# Editing a minibinder against a fungal cupin

The target was a fungal Cupin 2 conserved barrel domain-containing protein, and the starting design was a minibinder of 84 residues.

Target sequence: MARREKEEEVRSWGFSHVFTWADGPNAYYSPHTHNGLTTHLILKGQLTIMYPGDDAPEKETFGVGSRIDVDAGRVHEVWIGDGGCTYVIGEK

Starting binder: QNGPGNAIVYLTMKDDATEKDVEEFKSKVRSLGLIVEQVDDDVYAVAVSREVKDDEELKEVREELAEKFKKYIKDAEANYFNPA

The two are predicted to dock like this:
Amino acid sequence: MARREKEEEVRSWGFSHVFTWADGPNAYYSPHTHNGLTTHLILKGQLTIMYPGDDAPEKETFGVGSRIDVDAGRVHEVWIGDGGCTYVIGEK
Amino acid sequence: QNGPGNAIVYLTMKDDATEKDVEEFKSKVRSLGLIVEQVDDDVYAVAVSREVKDDEELKEVREELAEKFKKYIKDAEANYFNPA
């Protein structure tokens, strides 16, 4: 299955805890952090992310095939696209 | 943020599941107050609503959902998760 192949790809990047999730249309994640480095490989749909702790924060939208890394402790805010978003998450 | 628990169960639909079967399955999951989303062509992730504290409880959750939805599925896997 394509999901398992993409999970194996994320593991090959060095992430030990790997799983796939999907959000429905327009799901929203308010500013938050993770304890460790996380990665997100987009399989379907779009995801928009912003780092409100940056000096000049800007939203950036990512689609299929993009890899998005979020550093440990980095505050981020996320908007899921109108068609939802399926992505593989890797955690260190 | 969104408030599911810390675990997902991945349910793989039977080979002969029809579009109607899938819609019935999703409706039943949602009637339990759980989030269900398609993560692959024939795989649906169900986010459980409680904090799973150890691997024994993770196994119990997997088995509970597998039994409850056995009419629709051929396989179940569980994992911990922390969404975006």
């Amino acid at each position: 299955m394509a999901r398992r192949e993409k999970e194996e790809e994320v593991r090959s990047w060095g992430f030990s805890h790997v799983f796939t999730w999907a959000d429905g249309p327009n799901a929203y994640y308010s500013p938050h952090t993770h304890n460790g480095l996380t990665t997100h490989l987009i399989l379907k749909g779009q995801l928009t992310i912003m780092y409100p702790g940056d000096d000049a924060p800007e939203k950036e939208t990512f689609g299929v095939g993009s890899r998005i890394d979020v550093d440990a402790g980095r505050v981020h805010e996320v908007w899921i696209g109108d068609g939802g978003c399926t992505y593989v998450i890797g955690e260190k | 943020q969104n408030g599911p628990g810390n675990a997902i169960v991945y349910l793989t639909m039977k080979d002969d599941a029809t579009e109607k079967d899938v819609e019935e399955f999703k409706s039943k999951v949602r009637s339990l107050g759980l989030i269900v989303e398609q993560v692959d062509d024939d795989v649906y992730a169900v986010a459980v609503s409680r904090e799973v504290k150890d691997d024994e409880e993770l196994k119990e959750v997997r088995e509970e959902l597998a039994e409850k939805f056995k009419k629709y599925i051929k396989d179940a896997e569980a994992n911990y998760f922390n969404p975006a």

All structures and binding effects described here were computed, not measured.

The binder lay against the target strand running from H17 to D23. Its I8, I35, E37, V39, A45, A47 and F81 gathered around target W21, while its Y10, N79 and Y80 made hydrogen bonds along the strand. On one flank, binder D40 and E77 met R3 and R4 of the target's N-terminal helix. On the other, the binder's tail, N82 to A84, reached target Y29, H32, H34 and Y87.

Each round edited the best design so far, called the parent, and was compared with it. Edits always refer to binder positions.

## Round 1: N2D

N2D left predicted binding about the same and was not kept. Neither the amide nor the similarly sized carboxylate made lasting contact with the target from this loop.

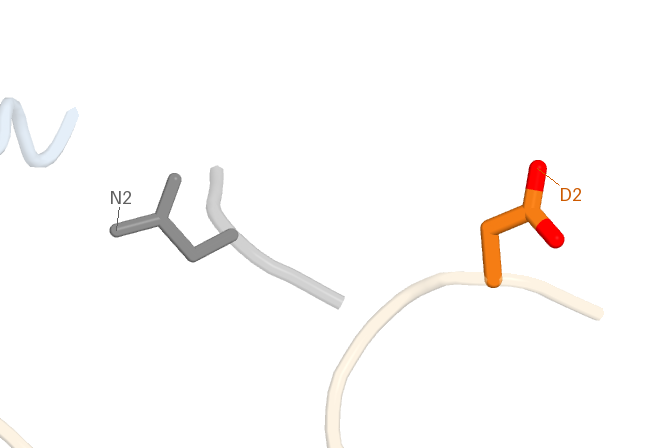
N2D, with the old binder laid onto the new pose, the old side chain gray and the new orange; target residues, blue in close-ups, are too distant to appear. Only one of the repeated predictions is pictured each time, with dashes for its possible hydrogen bonds; some don't hold up in repeat predictions, and the text doesn't count them.

## Round 2: S31A and K71E

S31A and K71E together were about level with the parent by the score and were set aside. These positions, in the binder's first and second helices, stayed clear of the target, which probably explains why losing a hydroxyl and reversing a charge mattered so little.

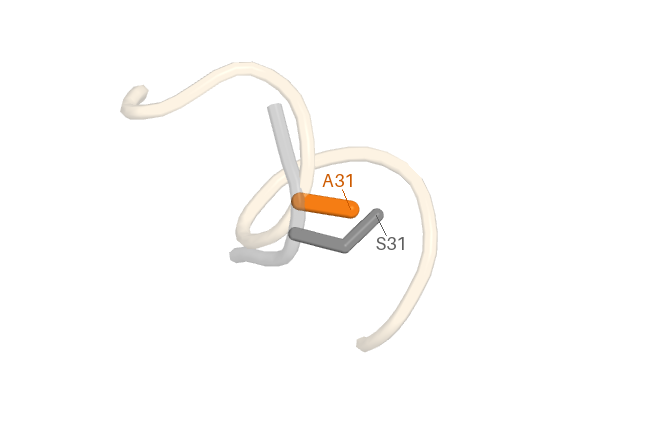
S31A, with no target residue near enough to draw.

## Round 3: E77K

E77K was predicted to impair binding severely and was rejected. The glutamate, on the binder's fourth strand, had formed a salt bridge with target R4. With lysine there, the binder could not be placed reliably. A likely reason is that an attractive charge pair had become a repulsive one.

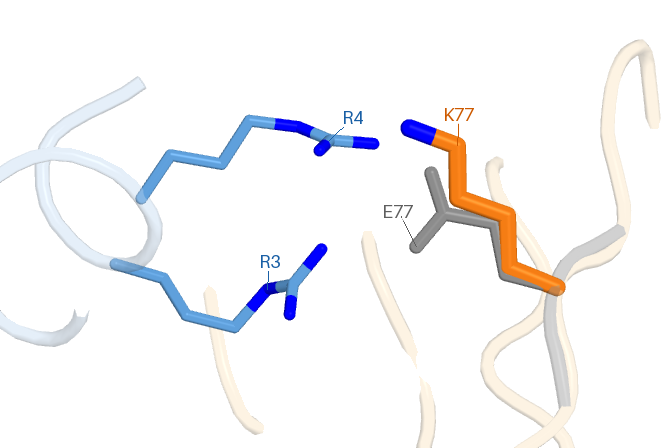
E77K laid onto the parent's pose, beside target R3 and R4.

## Round 4: D40L

D40L was far inferior by the score, so the aspartate stayed. From the second strand, it had rested against target M1 and R3 and hydrogen bonded to the R3 backbone. The variant had no trustworthy pose to inspect, but a leucine side chain can neither accept that bond nor complement a nearby positive charge, and either loss could have contributed.

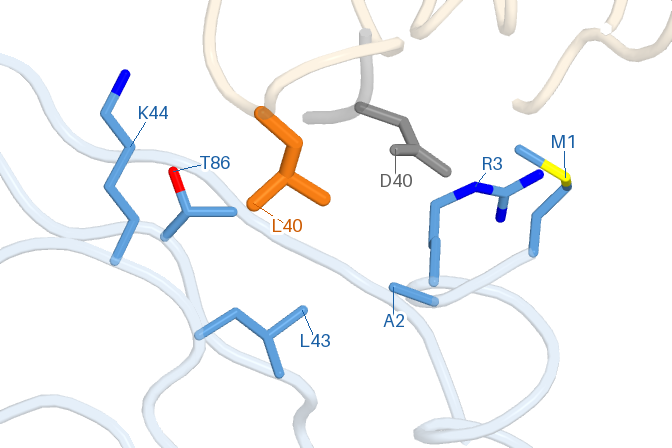
D40L among target residues including M1, A2 and R3.

## Round 5: Q1N

Q1N made no appreciable difference to predicted binding and was dropped. The binder's N-terminal glutamine had no persistent partner, and the shorter asparagine only grazed target Y29.

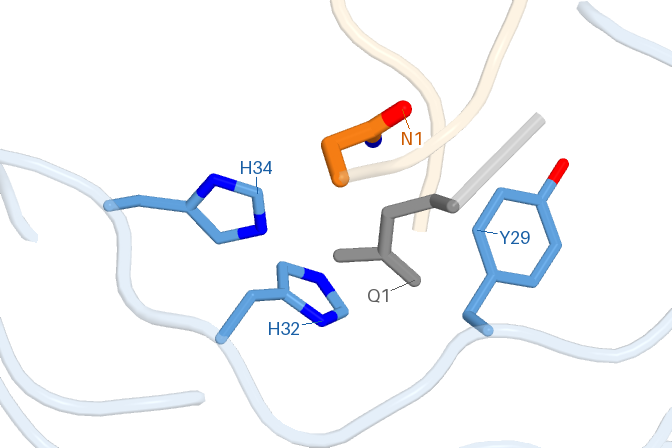
Q1N near target Y29, H32 and H34, with the old binder laid onto the new pose.

## Round 6: I8L and E37R

Together, I8L and E37R were predicted to improve binding, and both entered the parent. Like the residues they replaced, L8 on the first strand lay against target W21, and R37 on the second against W21 and A22. Elsewhere, binder Y10 gained contact with target R3, binder D75 formed a salt bridge with target R4, and binder A47 lost touch with W21.

Leucine branches farther from the backbone than isoleucine, and arginine can lie favorably against an aromatic ring. Either might have adjusted the fit around the tryptophan, but their contributions could not be separated.

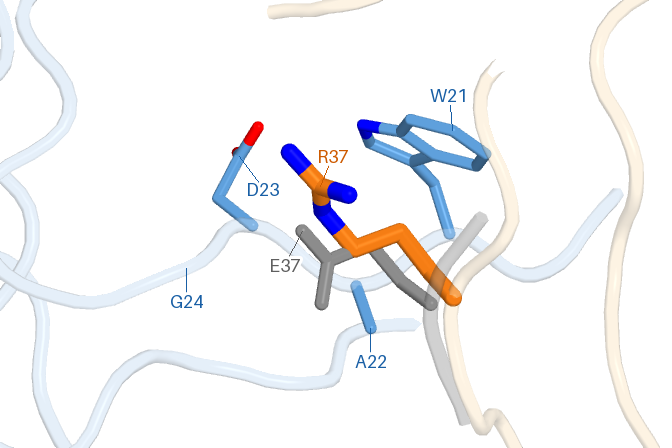
E37R beside target W21, A22, D23 and G24.

## Round 7: I35Y

By the score, I35Y was far inferior to the new parent, and it was discarded. The loop isoleucine had nestled against target W21, whereas tyrosine found no stable contact. The site seemed to suit a compact aliphatic group better than a long, rigid ring with a polar tip.

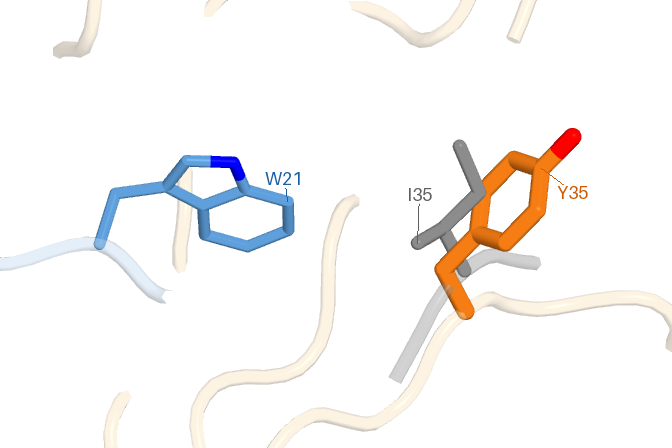
I35Y and target W21.

## Round 8: N82T

N82T was superior by the score and was carried forward. In the parent, this tail asparagine only brushed target F19, H34, I89 and E91. Threonine settled against F19, H34 and E91 and hydrogen bonded to E91, plausibly because its short branch offers both a methyl group and a hydroxyl to a partly aromatic, partly polar patch.

Binder L8 and N79 also gained contact with target F19, and binder R37 hydrogen bonded to the backbone of target A22, although binder Y10 left target R3.

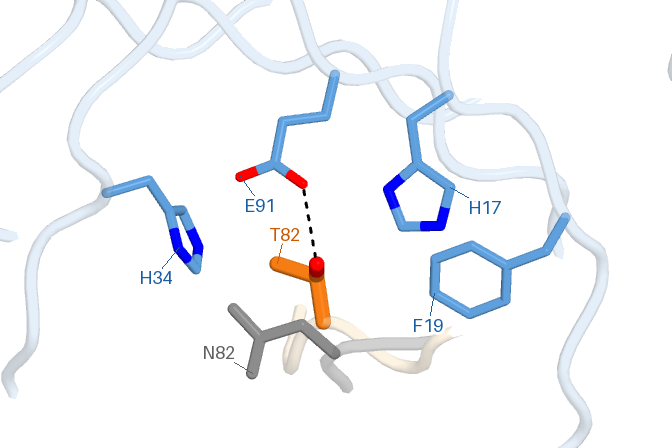
N82T with target H17, F19, H34 and E91.

## Round 9: D42G and A47L

Predicted binding was essentially unchanged by D42G with A47L, and neither was retained. Loop position 42 stayed off the interface. On the third strand, L47 reached target W21 where alanine had not, but binder L8 lost its own contact with that residue, suggesting that one leucine merely took over from another. Binder Y10 also regained target R3.

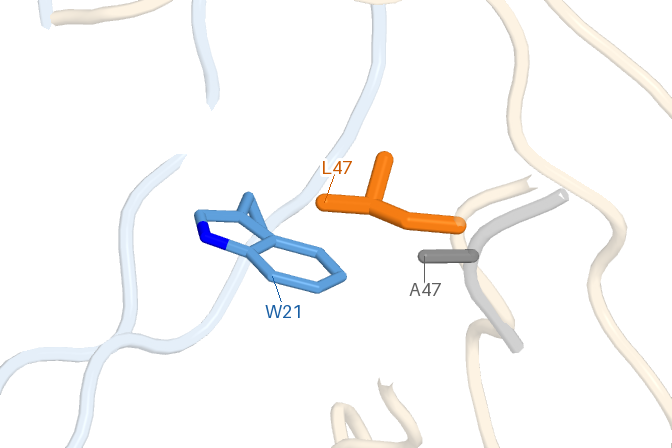
A47L next to target W21.

## Round 10: L8I and R37E

L8I and R37E, which restored the starting residues, were predicted to impair binding, so the parent kept L8 and R37. Either side chain at position 8 touched target F19 and W21. Glutamate at 37 still lay against target W21 and A22, but lacked the hydrogen bonds that arginine by now made to the A22 and D23 backbone. Arginine can donate to backbone carbonyls and a carboxylate cannot. That offered a reasonable explanation, although the paired edits again left the cause unisolated.

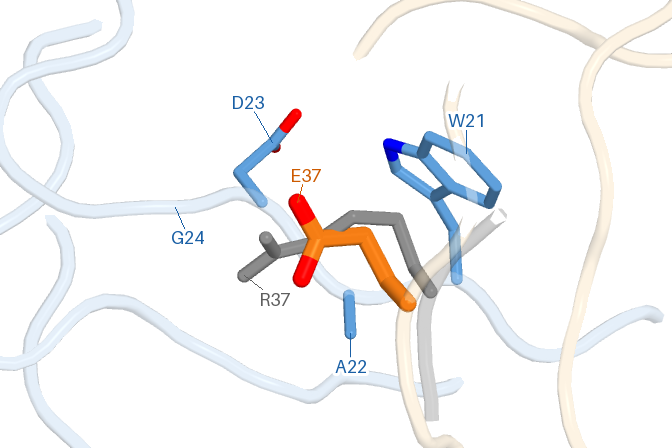
R37E alongside target W21, A22, D23 and G24.

## Round 11: K74I

K74I roughly tied with the parent by the score and was not adopted. Although it shared the fourth strand with binder E77 and N79, position 74 did not engage the target as either lysine or isoleucine.

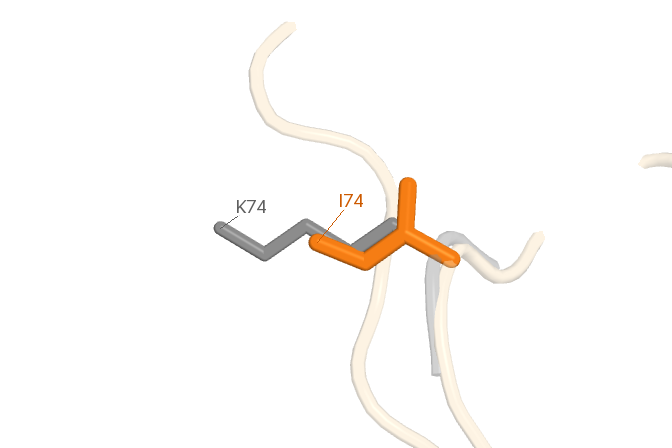
K74I, with no target residue within drawing range.

## Round 12: V39E

V39E was predicted to impair binding greatly and went no further. The valine, on the second strand, had fitted against target R3, T20 and W21, while the variant's placement was too uncertain to read. Burying a carboxylate in that snug site probably cost more than the neighboring arginine could repay.

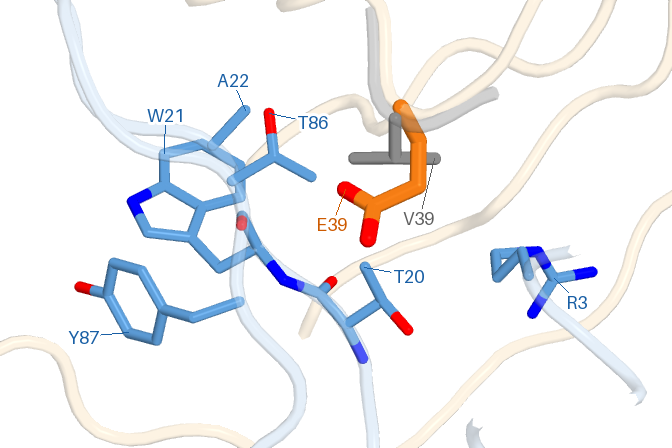
V39E laid onto the parent's pose, with target residues including R3, T20 and W21.

## Round 13: V43E

V43E was inferior by the score and was turned down. Valine on the third strand had only skimmed target R3, whereas glutamate contacted M1 and R3 and formed a salt bridge with the latter. Binder Y10 also reached R3, but binder V39 and D40 lost their packing against it. In addition, binder L8 left target F19, and binder E77 came near the like-charged target E7. The new salt bridge apparently did not make up for these disturbances.

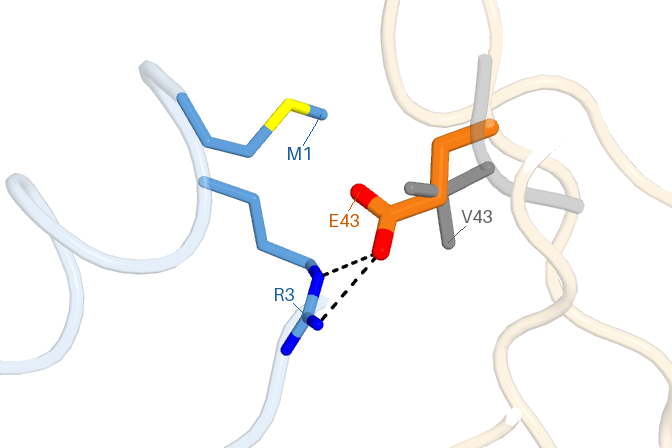
V43E with target M1 and R3.

## Round 14: P4T and T82W

The combination of P4T and T82W was predicted to impair binding, and the parent stood. The loop proline had leaned on target W21, a contact that threonine did not maintain. In the tail, tryptophan kept target F19 and the hydrogen bond to E91, and exchanged H34 for H17 and I89.

Meanwhile, binder N79 lost its hydrogen bond to target H17 and its contact with F19. At the target's N-terminus, binder Y10 gained R3 as V39 lost it, and binder D40 bonded to the A2 backbone. The bulky indole may have displaced N79, but losing the proline could also explain the result.

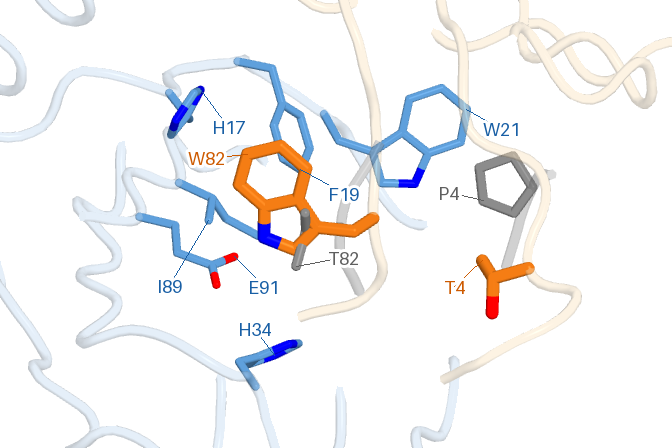
T82W and P4T with target H17, F19, W21, H34, I89 and E91.

## Round 15: I35Y and P83W

I35Y with P83W was far inferior by the score, and both were discarded. Tyrosine scarcely reached target W21, where isoleucine had fitted closely. The tail proline had rested on target Y29 and H34, with a backbone hydrogen bond to H34; tryptophan kept Y29 but traded H34 for W21. Binder L8 and N79 lost target F19, and binder F81 lost W21. Since I35Y alone had caused a large predicted loss in round 7, the effect of P83W remained uncertain.

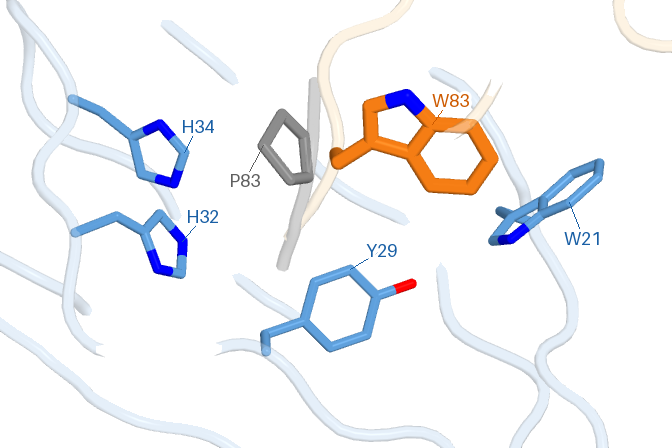
P83W with target W21, Y29, H32 and H34.

## Round 16: G5K

G5K was predicted to improve binding and was kept. Neither glycine nor lysine held a contact with the target from this loop. At the other end of the binder, the A84 backbone exchanged its hydrogen bond to target H32 for one to target H40. The contacts did not explain how the edit helped.

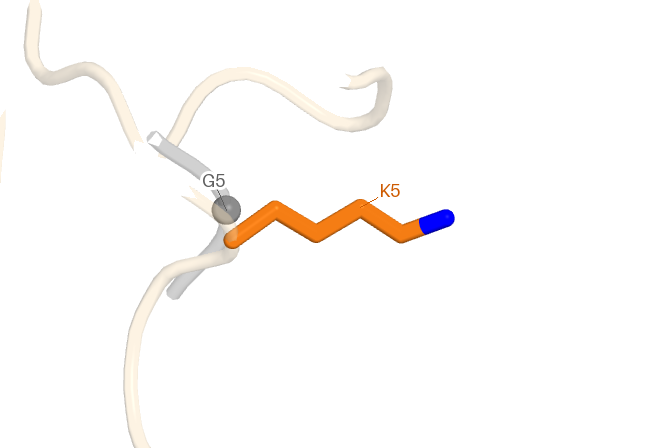
G5K, with no target residue close enough to show.

## The final design

The best design carried G5K, I8L, E37R and N82T. It was far superior to the start by the score, and its interface was predicted with confidence.

Final binder: QNGPKNALVYLTMKDDATEKDVEEFKSKVRSLGLIVRQVDDDVYAVAVSREVKDDEELKEVREELAEKFKKYIKDAEANYFTPA

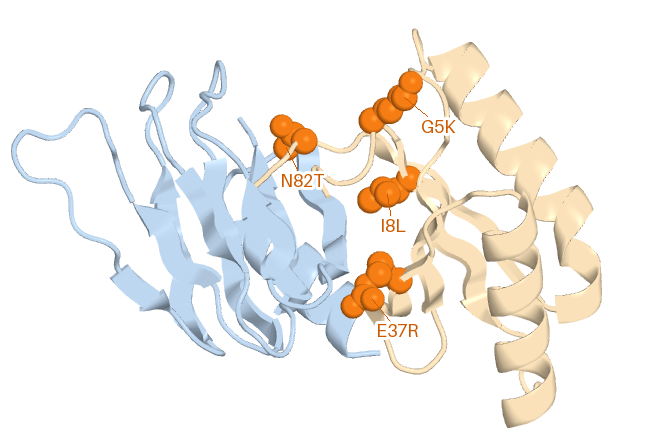
The whole final complex, with the target pale blue, the binder pale orange and side chains that differ from the start as orange spheres.

## What this target wants from a binder

The predictions favored a close, mostly nonpolar fit around target F19 and W21, supplied by binder P4, L8, I35, V39, A45 and F81. Compact aliphatic side chains suited positions 35 and 39, where tyrosine and glutamate, respectively, were strongly disfavored. Leucine at 8 and arginine at 37 were favored as a pair, with the arginine hydrogen bonding to the target backbone. Binder Y10, N79 and Y80 added hydrogen bonds along the same target strand.

Beside target R3 and R4, the predictions favored keeping the binder's acidic D40 and E77. In the tail, they preferred small, hydroxyl-bearing threonine to asparagine at 82, with P83 and A84 lying against target Y29 and offering their backbones to the target's histidines. Lysine at 5 was also favored, for no evident structural reason.

The changes to avoid, on these predictions, were removing those acids, putting charge into the tight site at 39, and gaining a contact at the expense of established ones, as glutamate at 43 did. Tryptophan in the tail also warranted caution, although it was only tried alongside other edits.